# Substitutions in an antibody Fv against a 4Fe-4S ferredoxin-type domain

How does an antibody grip a surface that mixes charged side chains, hydrophobic patches and exposed backbone? Each asks for different chemistry, and any polar group buried without a partner carries a cost. Such is the site on this 4Fe-4S ferredoxin-type domain-containing protein from Coriobacteriia.

Target: MGKIGLMIDYEYCTGCQSCELACKNEHGFPLDKWGIKMVEFGPFEMEEGKLEWNYLPFPTSYCDLCAERVESGGIPTCALHCLANVIEWGPVDELSKKLEEKGSKAVIFLP

Starting Fv: VH: QVQLQQPGAELVKPGASVKLSCKASGYSFSLDIFHWVKQRPGRGLEWIGRINPFYDRIAYNEKFKSKATLQVDKPSSTAYMQLSSLTSEDSAVYYCARHVYFGRFYFSYWGQGTTLTVSS VL: QAVVTQESALTTSPGETVTLTCRSSTGAVDTDHEINWVQEKPDHLFTGLIGGNGNRAPGVPARFSGSLIGDKAALTITGGQTEDEAIYFCALWTKKGDVFGGGTKLTVL

Predicted starting complex, target first:
């Protein structure tokens, strides 16, 4: 069985935190626990008034890739509720092909 | 090109069983879920069940649990549905449909359907 | 077991906007319901149109969009064309299985 990962295209993440709330609702997490937590990186002035400023949904050790949903053929709740559609899931070898095609500002997690 | 090939027609007698096939080509078979759908004139679409070869998981519509049995054969890239104890109520067109498992679309591609006729 | 209800028939004209709806007997259809829209054209030609949270399948024209309106799922065809004359089914995913609606026959005159 190949490993299943989570790929996040943080170039287009808006930082809306819908993924955090969806994950808490799906798993019954209290307010002080996250299966996925938004990380804000920046703003930093990098060169000539250009900013590095990104949001990254970061899967924590509590993330199980929504095993109950996914094994039943559903979509991980964080991906389902991401209106920017920056979250994908699947076998790492398939995600690696997608990452290479994207080129930059994306990451594959094995939570 | 993704293709799902089904036989066009089957003629069987009441009380018999039949095994309908759905041959997949043009992609990796083990990464998809296969759905089976019944269509009768004027009755719309009825979902029969789905089989997930990756996790070896099957779900059935309760109406079809004693009627249908889903299987896959990975070496031949073929999904099967066996229908047992056939009656005239089983006469219909039966489709297989591909659900891209790690995607957002449950009914991406459909076979052309098999017309099953149960007649004396 | 849920029953999914759709309009039985709708009529539109080329260039018009039309909205098809999908309602579940078990309550409001919301973003936690995974909804798919499927088009049936003559000779049993079935094509998936919409999945996820309103995502168009690859190759589906931009005039098709999926959304939630109130407590229903909706398929909107903006600037419909004569080739859009078809039967449209919605399907509700659940952990235990899927449920199809009865289908809406769209006529384009």
């Amino acid at each position: 069985m190949g490993k299943i990962g989570l790929m996040i295209d943080y170039e287009y993440c808006t930082g809306c935190q819908s993924c955090e709330l969806a994950c808490k609702n799906e798993h019954g997490f209290p307010l002080d626990k996250w299966g996925i937590k938004m990380v804000e990186f920046g703003p930093f002035e990098m060169e000539e008034g250009k900013l590095e400023w990104n949001y990254l949904p970061f899967p924590t050790s509590y993330c199980d890739l929504c095993a109950e949903r996914v094994e039943s053929g559903g979509i991980p709740t964080c991906a389902l509720h991401c209106l920017a559609n920056v979250i994908e899931w699947g076998p790492v070898d398939e995600l690696s092909k997608k990452l290479e095609e994207k080129g930059s500002k994306a990451v594959i997690f094995l939570p | 090109q993704v293709q799902l090939q089904q036989p066009g027609a089957e003629l069987v007698k009441p009380g018999a069983s039949v095994k309908l096939s759905c041959k997949a080509s043009g992609y990796s078979f083990s990464l998809d879920i296969f759905h089976w759908v019944k269509q009768r004139p004027g009755r719309g679409l009825e979902w029969i069940g789905r089989i997930n070869p990756f996790y070896d998981r099957i779900a059935y519509n309760e109406k079809f649990k004693s009627k249908a049995t889903l299987q896959v054969d990975k070496p031949s890239s073929t999904a099967y549905m066996q229908l047992s104890s056939l009656t005239s109520e089983d006469s219909a067109v039966y489709y297989c449909a591909r659900h891209v498992y790690f995607g957002r679309f449950y009914f991406s591609y459909w076979g052309q359907g098999t017309t099953l006729t149960v007649s004396s | 077991q849920a029953v999914v209800t759709q309009e039985s028939a709708l009529t539109t004209s080329p260039g018009e906007t039309v909205t098809l709806t999908c309602r579940s007997s078990t309550g409001a259809v919301d973003t936690d319901h995974e909804i798919n829209w499927v088009q049936e054209k003559p000779d049993h030609l079935f094509t998936g149109l919409i999945g996820g949270n309103g995502n168009r399948a690859p190759g589906v024209p931009a005039r098709f969009s999926g959304s939630l309106i109130g407590d229903k799922a909706a398929l909107t065809i903006t600037g419909g064309q004569t080739e859009d004359e078809a039967i449209y089914f919605c399907a509700l995913w659940t952990k235990k299985g899927d449920v199809f609606g009865g289908g809406t026959k769209l006529t384009v005159l």

HC and LC mark the binder's heavy and light chains, each numbered sequentially; residues they contact belong to the target. Nothing here is measured: the structures are models, and every effect on binding is a computed judgment of the modelled interface. Each step modifies the baseline, the best design so far.

## HC Y55F, LC T31D, LC W93G

HC Y55 in CDR-H2 rests on M1 and E71, and LC T31 in CDR-L1 grazes L80 and H81. LC W93 in CDR-L3 covers R69 and S72 through G74, hydrogen bonding to the S72 backbone. What happens when all three change?

Predicted affinity falls sharply, and no reliable pose emerges. Losing the broad indole is a plausible cause, though it is not isolated.

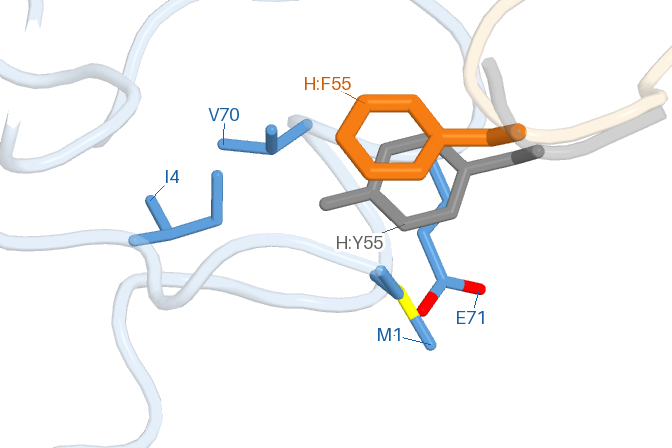
HC Y55F overlaid on the baseline pose near target M1, I4, V70 and E71, with the old side chain gray, the new orange and the target blue. Throughout, dashed lines are the polar contacts of just the one model drawn; the discussion ignores those that don't recur across predictions.

## HC I33P, HC R57N

HC I33 in CDR-H1 brushes G73, while HC R57 in CDR-H2 forms a salt bridge with E71. How much does that charge matter?

The pair is predicted to be neutral, and the baseline stays. Proline makes no lasting contact, but asparagine hydrogen bonds to the E71 backbone, perhaps compensating for the bridge.

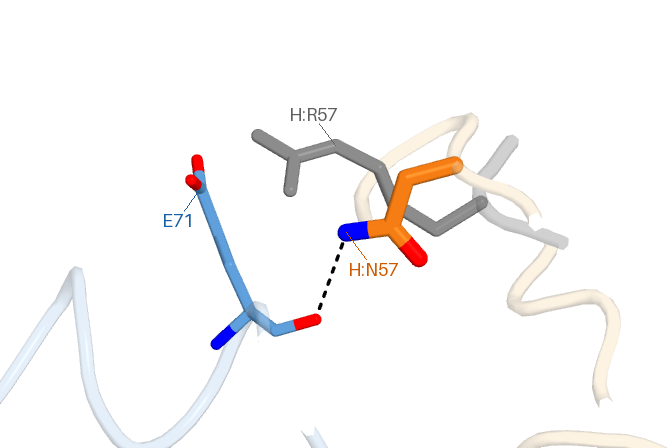
HC R57N beside target E71.

## HC L31D, HC R50L

HC L31 in CDR-H1 barely reaches E94; HC R50 in CDR-H2 hydrogen bonds to the S72 backbone. How do aspartate and leucine fare?

They come out far behind in the prediction, with placement uncertain. Leucine cannot donate that bond, and aspartate may repel E94.

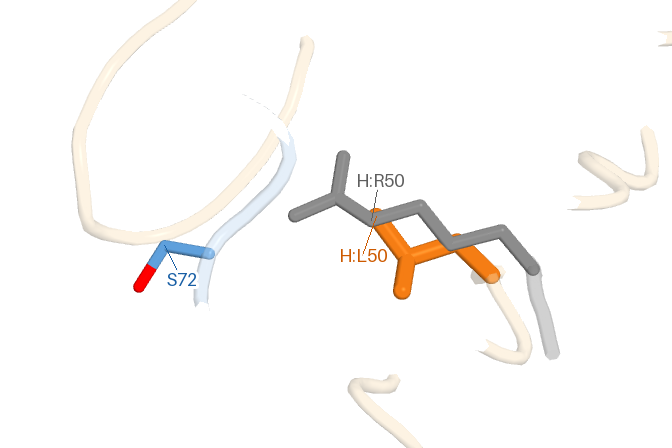
HC R50L beside target S72.

## HC F102L, LC W93T

HC F102 in CDR-H3 lies against I4, W89, G90 and P91, and LC W93 covers the stretch around G73. What do smaller side chains do here?

Predicted affinity is much lower, and the model finds no convincing pose. Flat rings probably suit these surfaces, where glycines leave backbone exposed.

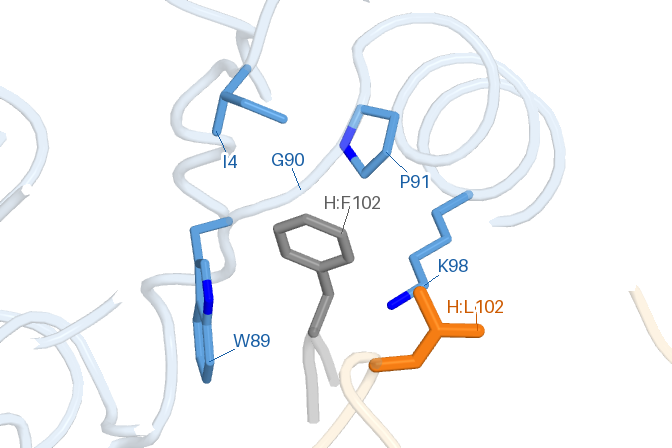
HC F102L overlaid on the baseline pose near target I4, W89, G90 and P91.

## HC G103L, LC K95L

HC G103 skims I75 and W89; LC K95 in CDR-L3 forms salt bridges with E26 and E68. What does leucine bring to each?

The change is predicted to be deleterious. HC L103 finds no steady partner, and LC L95 touches E68 without offsetting its charge. HC R104's backbone bonds and LC E34's bridge to R69 also vanish, suggesting a wider disturbance.

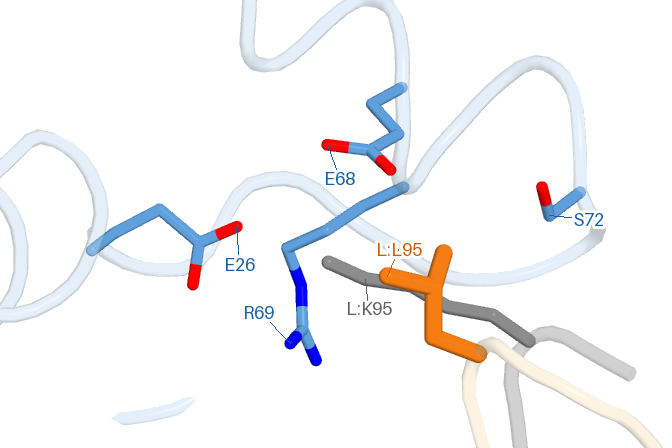
LC K95L with target E26, E68, R69 and S72.

## HC Y55F, LC E34T

HC Y55 contacts M1 and E71. LC E34 in CDR-L1 pairs with R69, hydrogen bonds to the I75 backbone and nestles against G74, I75 and L80. What follows from trimming both?

Predicted affinity drops steeply, leaving no trustworthy pose. Threonine likely lacks the reach and charge for the glutamate's job.

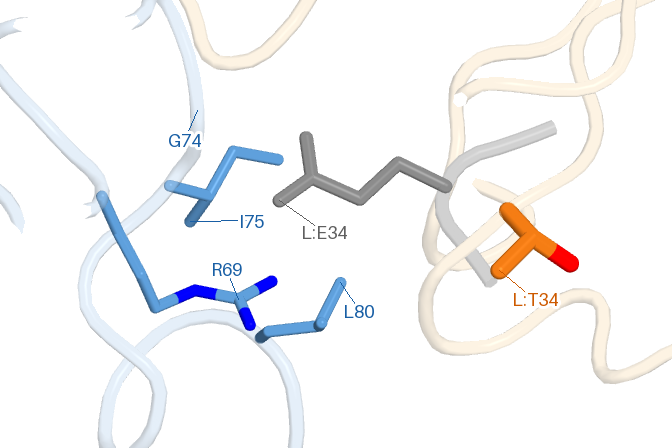
LC E34T overlaid on the baseline pose near target R69, G74, I75 and L80.

## HC Y55F, LC E34Y, LC N53T

Now tyrosine replaces R69's partner, LC E34, and HC Y55 again loses its hydroxyl near E71. LC N53 in CDR-L2, which bonds to the L80 and C82 backbone, becomes threonine. Where does this land?

It lands far behind in the prediction, without a settled pose. Disrupting both polar LC anchors may be responsible.

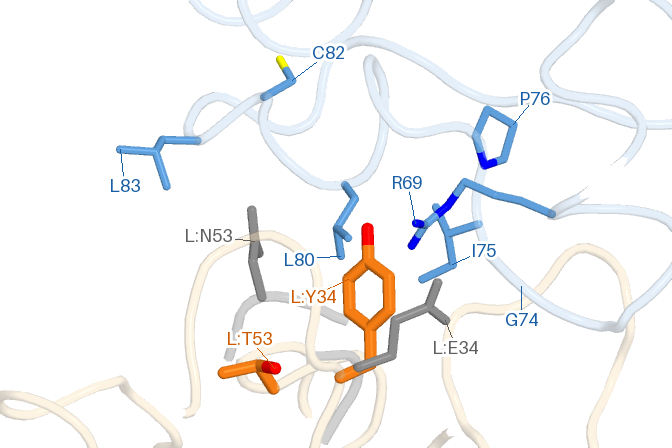
LC E34Y and N53T overlaid on the baseline pose near target R69, I75, L80 and C82.

## HC Y55F, HC G103T, HC Y106N

HC Y55 sits on M1 and E71. In CDR-H3, HC G103 skims I75 and W89, and HC Y106 grazes G73 through I75. What does this combination yield?

Predicted affinity is much higher, and this becomes the baseline. HC F55 keeps E71, HC T103 brushes W89, and HC N106 has no stable contact. These contacts do not explain the gain, and no single substitution can claim it. Still, the earlier losses involving HC Y55F now point toward its LC companions.

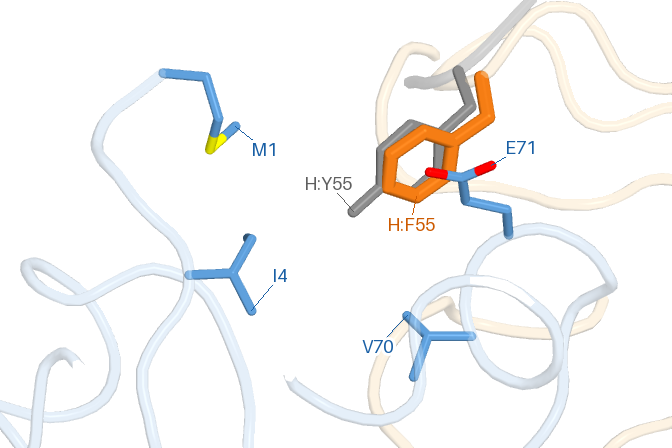
HC Y55F with target M1, I4, V70 and E71.

## LC T31D, LC E34Y, LC W93G

LC T31 now hydrogen bonds to H81, while LC E34 and W93 both engage R69 and G74. How does the interface respond?

Predicted affinity falls heavily, and the pose shifts. LC D31 bonds to R69 through backbone, LC Y34 bonds to R69 and covers S72 through G74, and LC G93 scarcely meets S72. Tyrosine seems to occupy the indole's place without restoring the original fit.

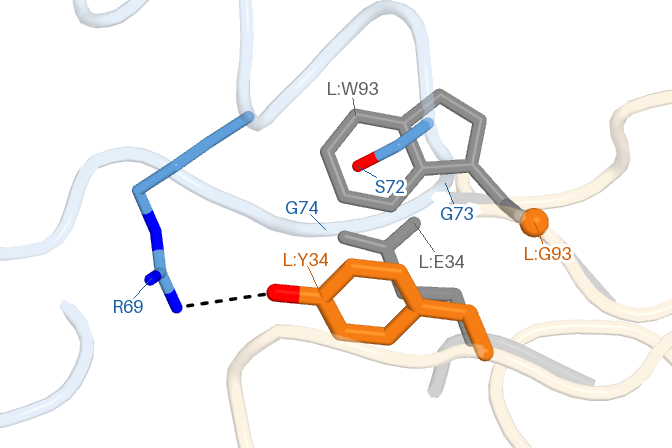
LC E34Y and W93G with target R69, S72, G73 and G74, the old binder overlaid on the new pose.

## LC T31D, LC K95T

LC T31 holds H81, and LC K95 bridges E26 and E68. What does a more negative light chain do?

It is predicted to be strongly deleterious. Aspartate only grazes L80 and H81, and threonine settles on S72. The lost bond and bridges offer a likely explanation.

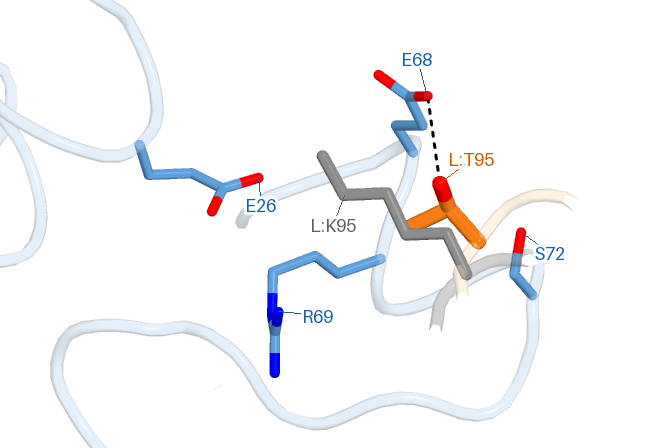
LC K95T with target E26, E68, R69 and S72.

## LC E34S, LC K95I

LC E34 pairs with R69, and LC K95 with E26 and E68. What if both become uncharged?

Predicted affinity is lower. Serine hardly reaches I75 and L80, while isoleucine leans on E68 and S72. Packing apparently does not repay the missing ion pairs.

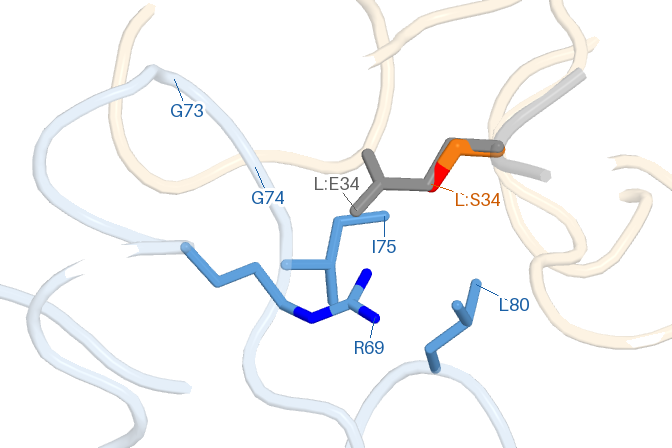
LC E34S with target R69, G74, I75 and L80.

## HC F55L, HC Y101L, HC F102V

HC F55 touches E71, HC Y101 covers V70 and G73 while bonding to the V70 backbone, and HC F102 spans I4 and W89 through P91. How do aliphatic replacements compare?

They come out far behind in the prediction, with no dependable pose. Together they probably offer too little contact area.

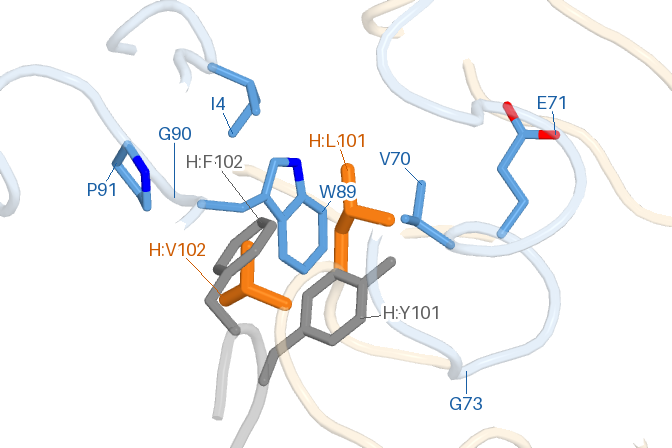
HC F102V and Y101L with target I4, V70, W89 and P91.

## HC R57K, LC T31D, LC N53T

HC R57 pairs with E71, and LC T31 bonds to H81. LC N53 bonds to N85 and the L80 and C82 backbone. How do similarly sized replacements fare?

Predicted affinity falls. Lysine keeps the bridge, but aspartate merely touches H81 and LC T53 disengages, so the cost likely lies in the light chain.

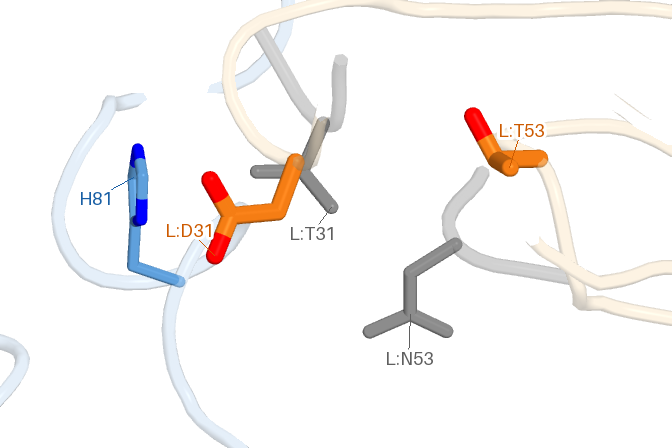
LC N53T and T31D with target H81, the old binder overlaid on the new pose.

## HC V100R, LC T31G

HC V100 in CDR-H3 has no steady partner; LC T31 bonds to H81. What comes of lengthening one and removing the other's side chain?

The pair is predicted to be beneficial and becomes the baseline. HC R100 forms a salt bridge with E94, and LC G31 holds H81 through a backbone bond. HC Y101 gives up its V70 bond but gains I4 and P91. The new bridge may help, though neither substitution is tested alone.

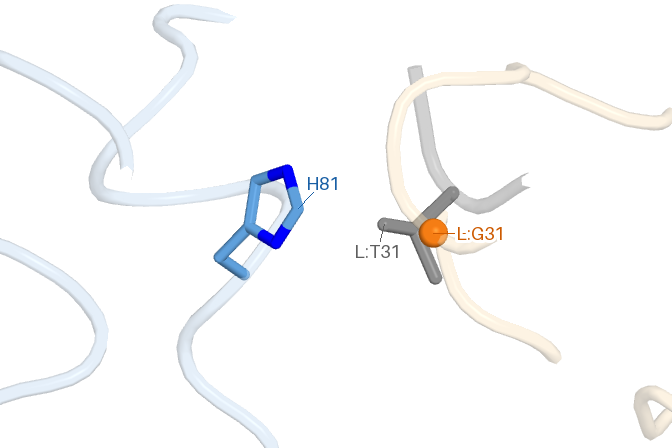
LC T31G beside target H81.

## LC D32S, LC E34Y, LC W93G

LC D32 hydrogen bonds to H81, and LC E34 and W93 flank R69 and G74. What happens on this baseline?

Predicted affinity is far lower, and no credible pose forms. The LC E34Y and W93G pairing again seems the likely burden.

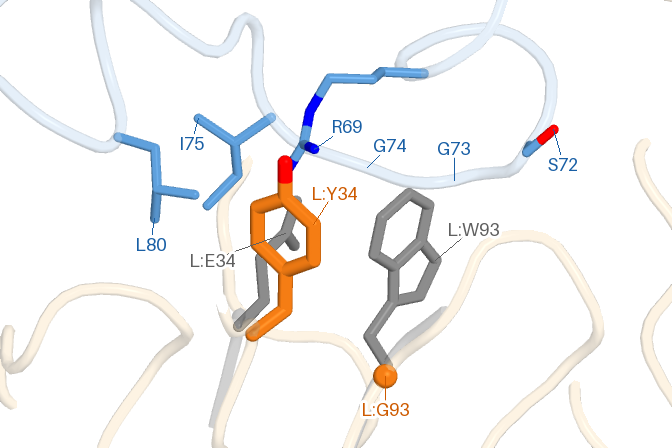
LC E34Y and W93G overlaid on the baseline pose near target R69, S72, G74 and I75.

## HC R57G, HC F102M

HC R57 lies along E71 and pairs with it; HC F102 covers W89 through P91 and E94. What does added flexibility do?

The variant comes out behind in the prediction. Glycine abandons E71, while methionine retains W89 through P91 and reaches I4. Unlike the earlier asparagine, glycine offers E71 nothing in return, though losing the ring may also count.

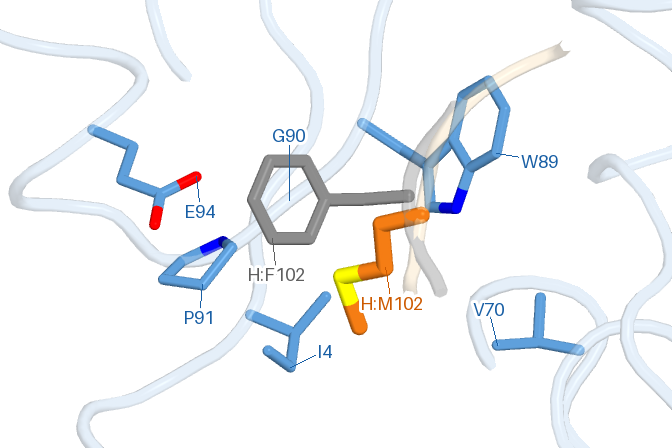
HC F102M with target I4, W89, G90 and P91.

## HC R104G, LC G31P

HC R104 rests on I75 and W89, bonds to the I87 backbone and pairs with E88. LC G31 bonds to H81. What do glycine and proline make of these roles?

Predicted affinity is lower. Glycine only skims I75 and W89, and proline touches H81 without bonding. LC N53 also loses its backbone bonds, so the cost is probably shared.

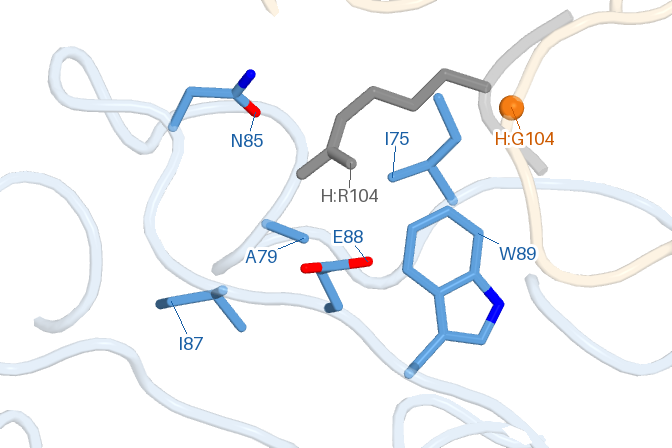
HC R104G with target I75, I87, E88 and W89.

## HC R50H, HC F55L, HC R57Y

HC R50 bonds to the S72 backbone, HC F55 covers I4, V70 and E71, and HC R57 pairs with E71. How does a remodelled CDR-H2 perform?

It is predicted to be deleterious. Histidine and leucine barely meet the target, and tyrosine lies on E71 without a bridge. The shorter side chains likely lack reach.

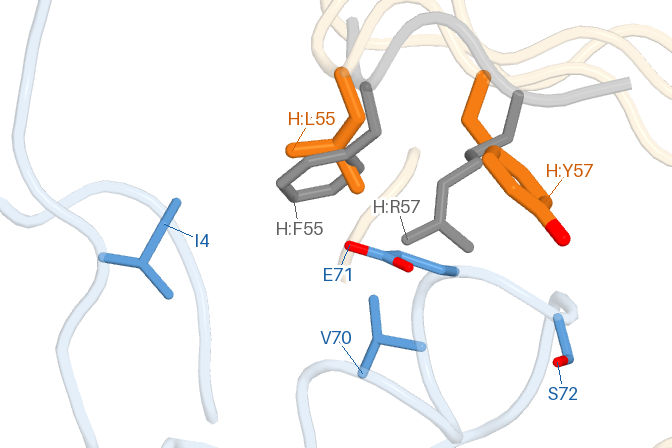
HC R57Y and F55L with target I4, V70, E71 and S72.

## What this target wants

The best design carries HC Y55F, V100R, G103T and Y106N with LC T31G. It has a confidently modelled interface and far higher predicted affinity than the start.

Final Fv: VH: QVQLQQPGAELVKPGASVKLSCKASGYSFSLDIFHWVKQRPGRGLEWIGRINPFFDRIAYNEKFKSKATLQVDKPSSTAYMQLSSLTSEDSAVYYCARHRYFTRFNFSYWGQGTTLTVSS VL: QAVVTQESALTTSPGETVTLTCRSSTGAVDGDHEINWVQEKPDHLFTGLIGGNGNRAPGVPARFSGSLIGDKAALTITGGQTEDEAIYFCALWTKKGDVFGGGTKLTVL

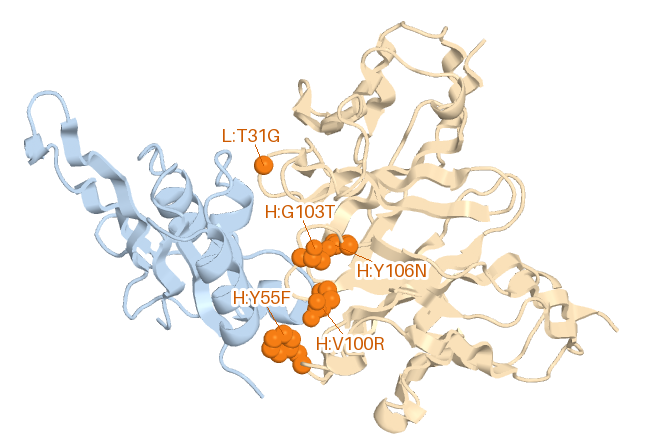
The final complex, target pale blue and binder pale orange, with side chains that differ from the start as orange spheres.

Because substitutions come in groups, each positional preference is an inference. The predictions favor aromatic rings at HC 55, 101 and 102 over the I4, V70 and W89 to P91 surface, and tryptophan at LC 93 over S72 through G74.

They also favor complementary charges: LC E34 for R69, LC K95 for E26 and E68, HC R100 for E94, and HC R104 for E88. HC R50 and LC N53 supply hydrogen bonds to exposed backbone, while LC G31 and D32 hold H81. HC 57 appears more forgiving, with asparagine tolerated.

The predictions argue against shrinking the rings, neutralizing LC 34 or 95, and shortening HC R50 or R104. Aspartate at LC 31 appears only in designs with lower predicted affinity, although always alongside other costly-looking changes.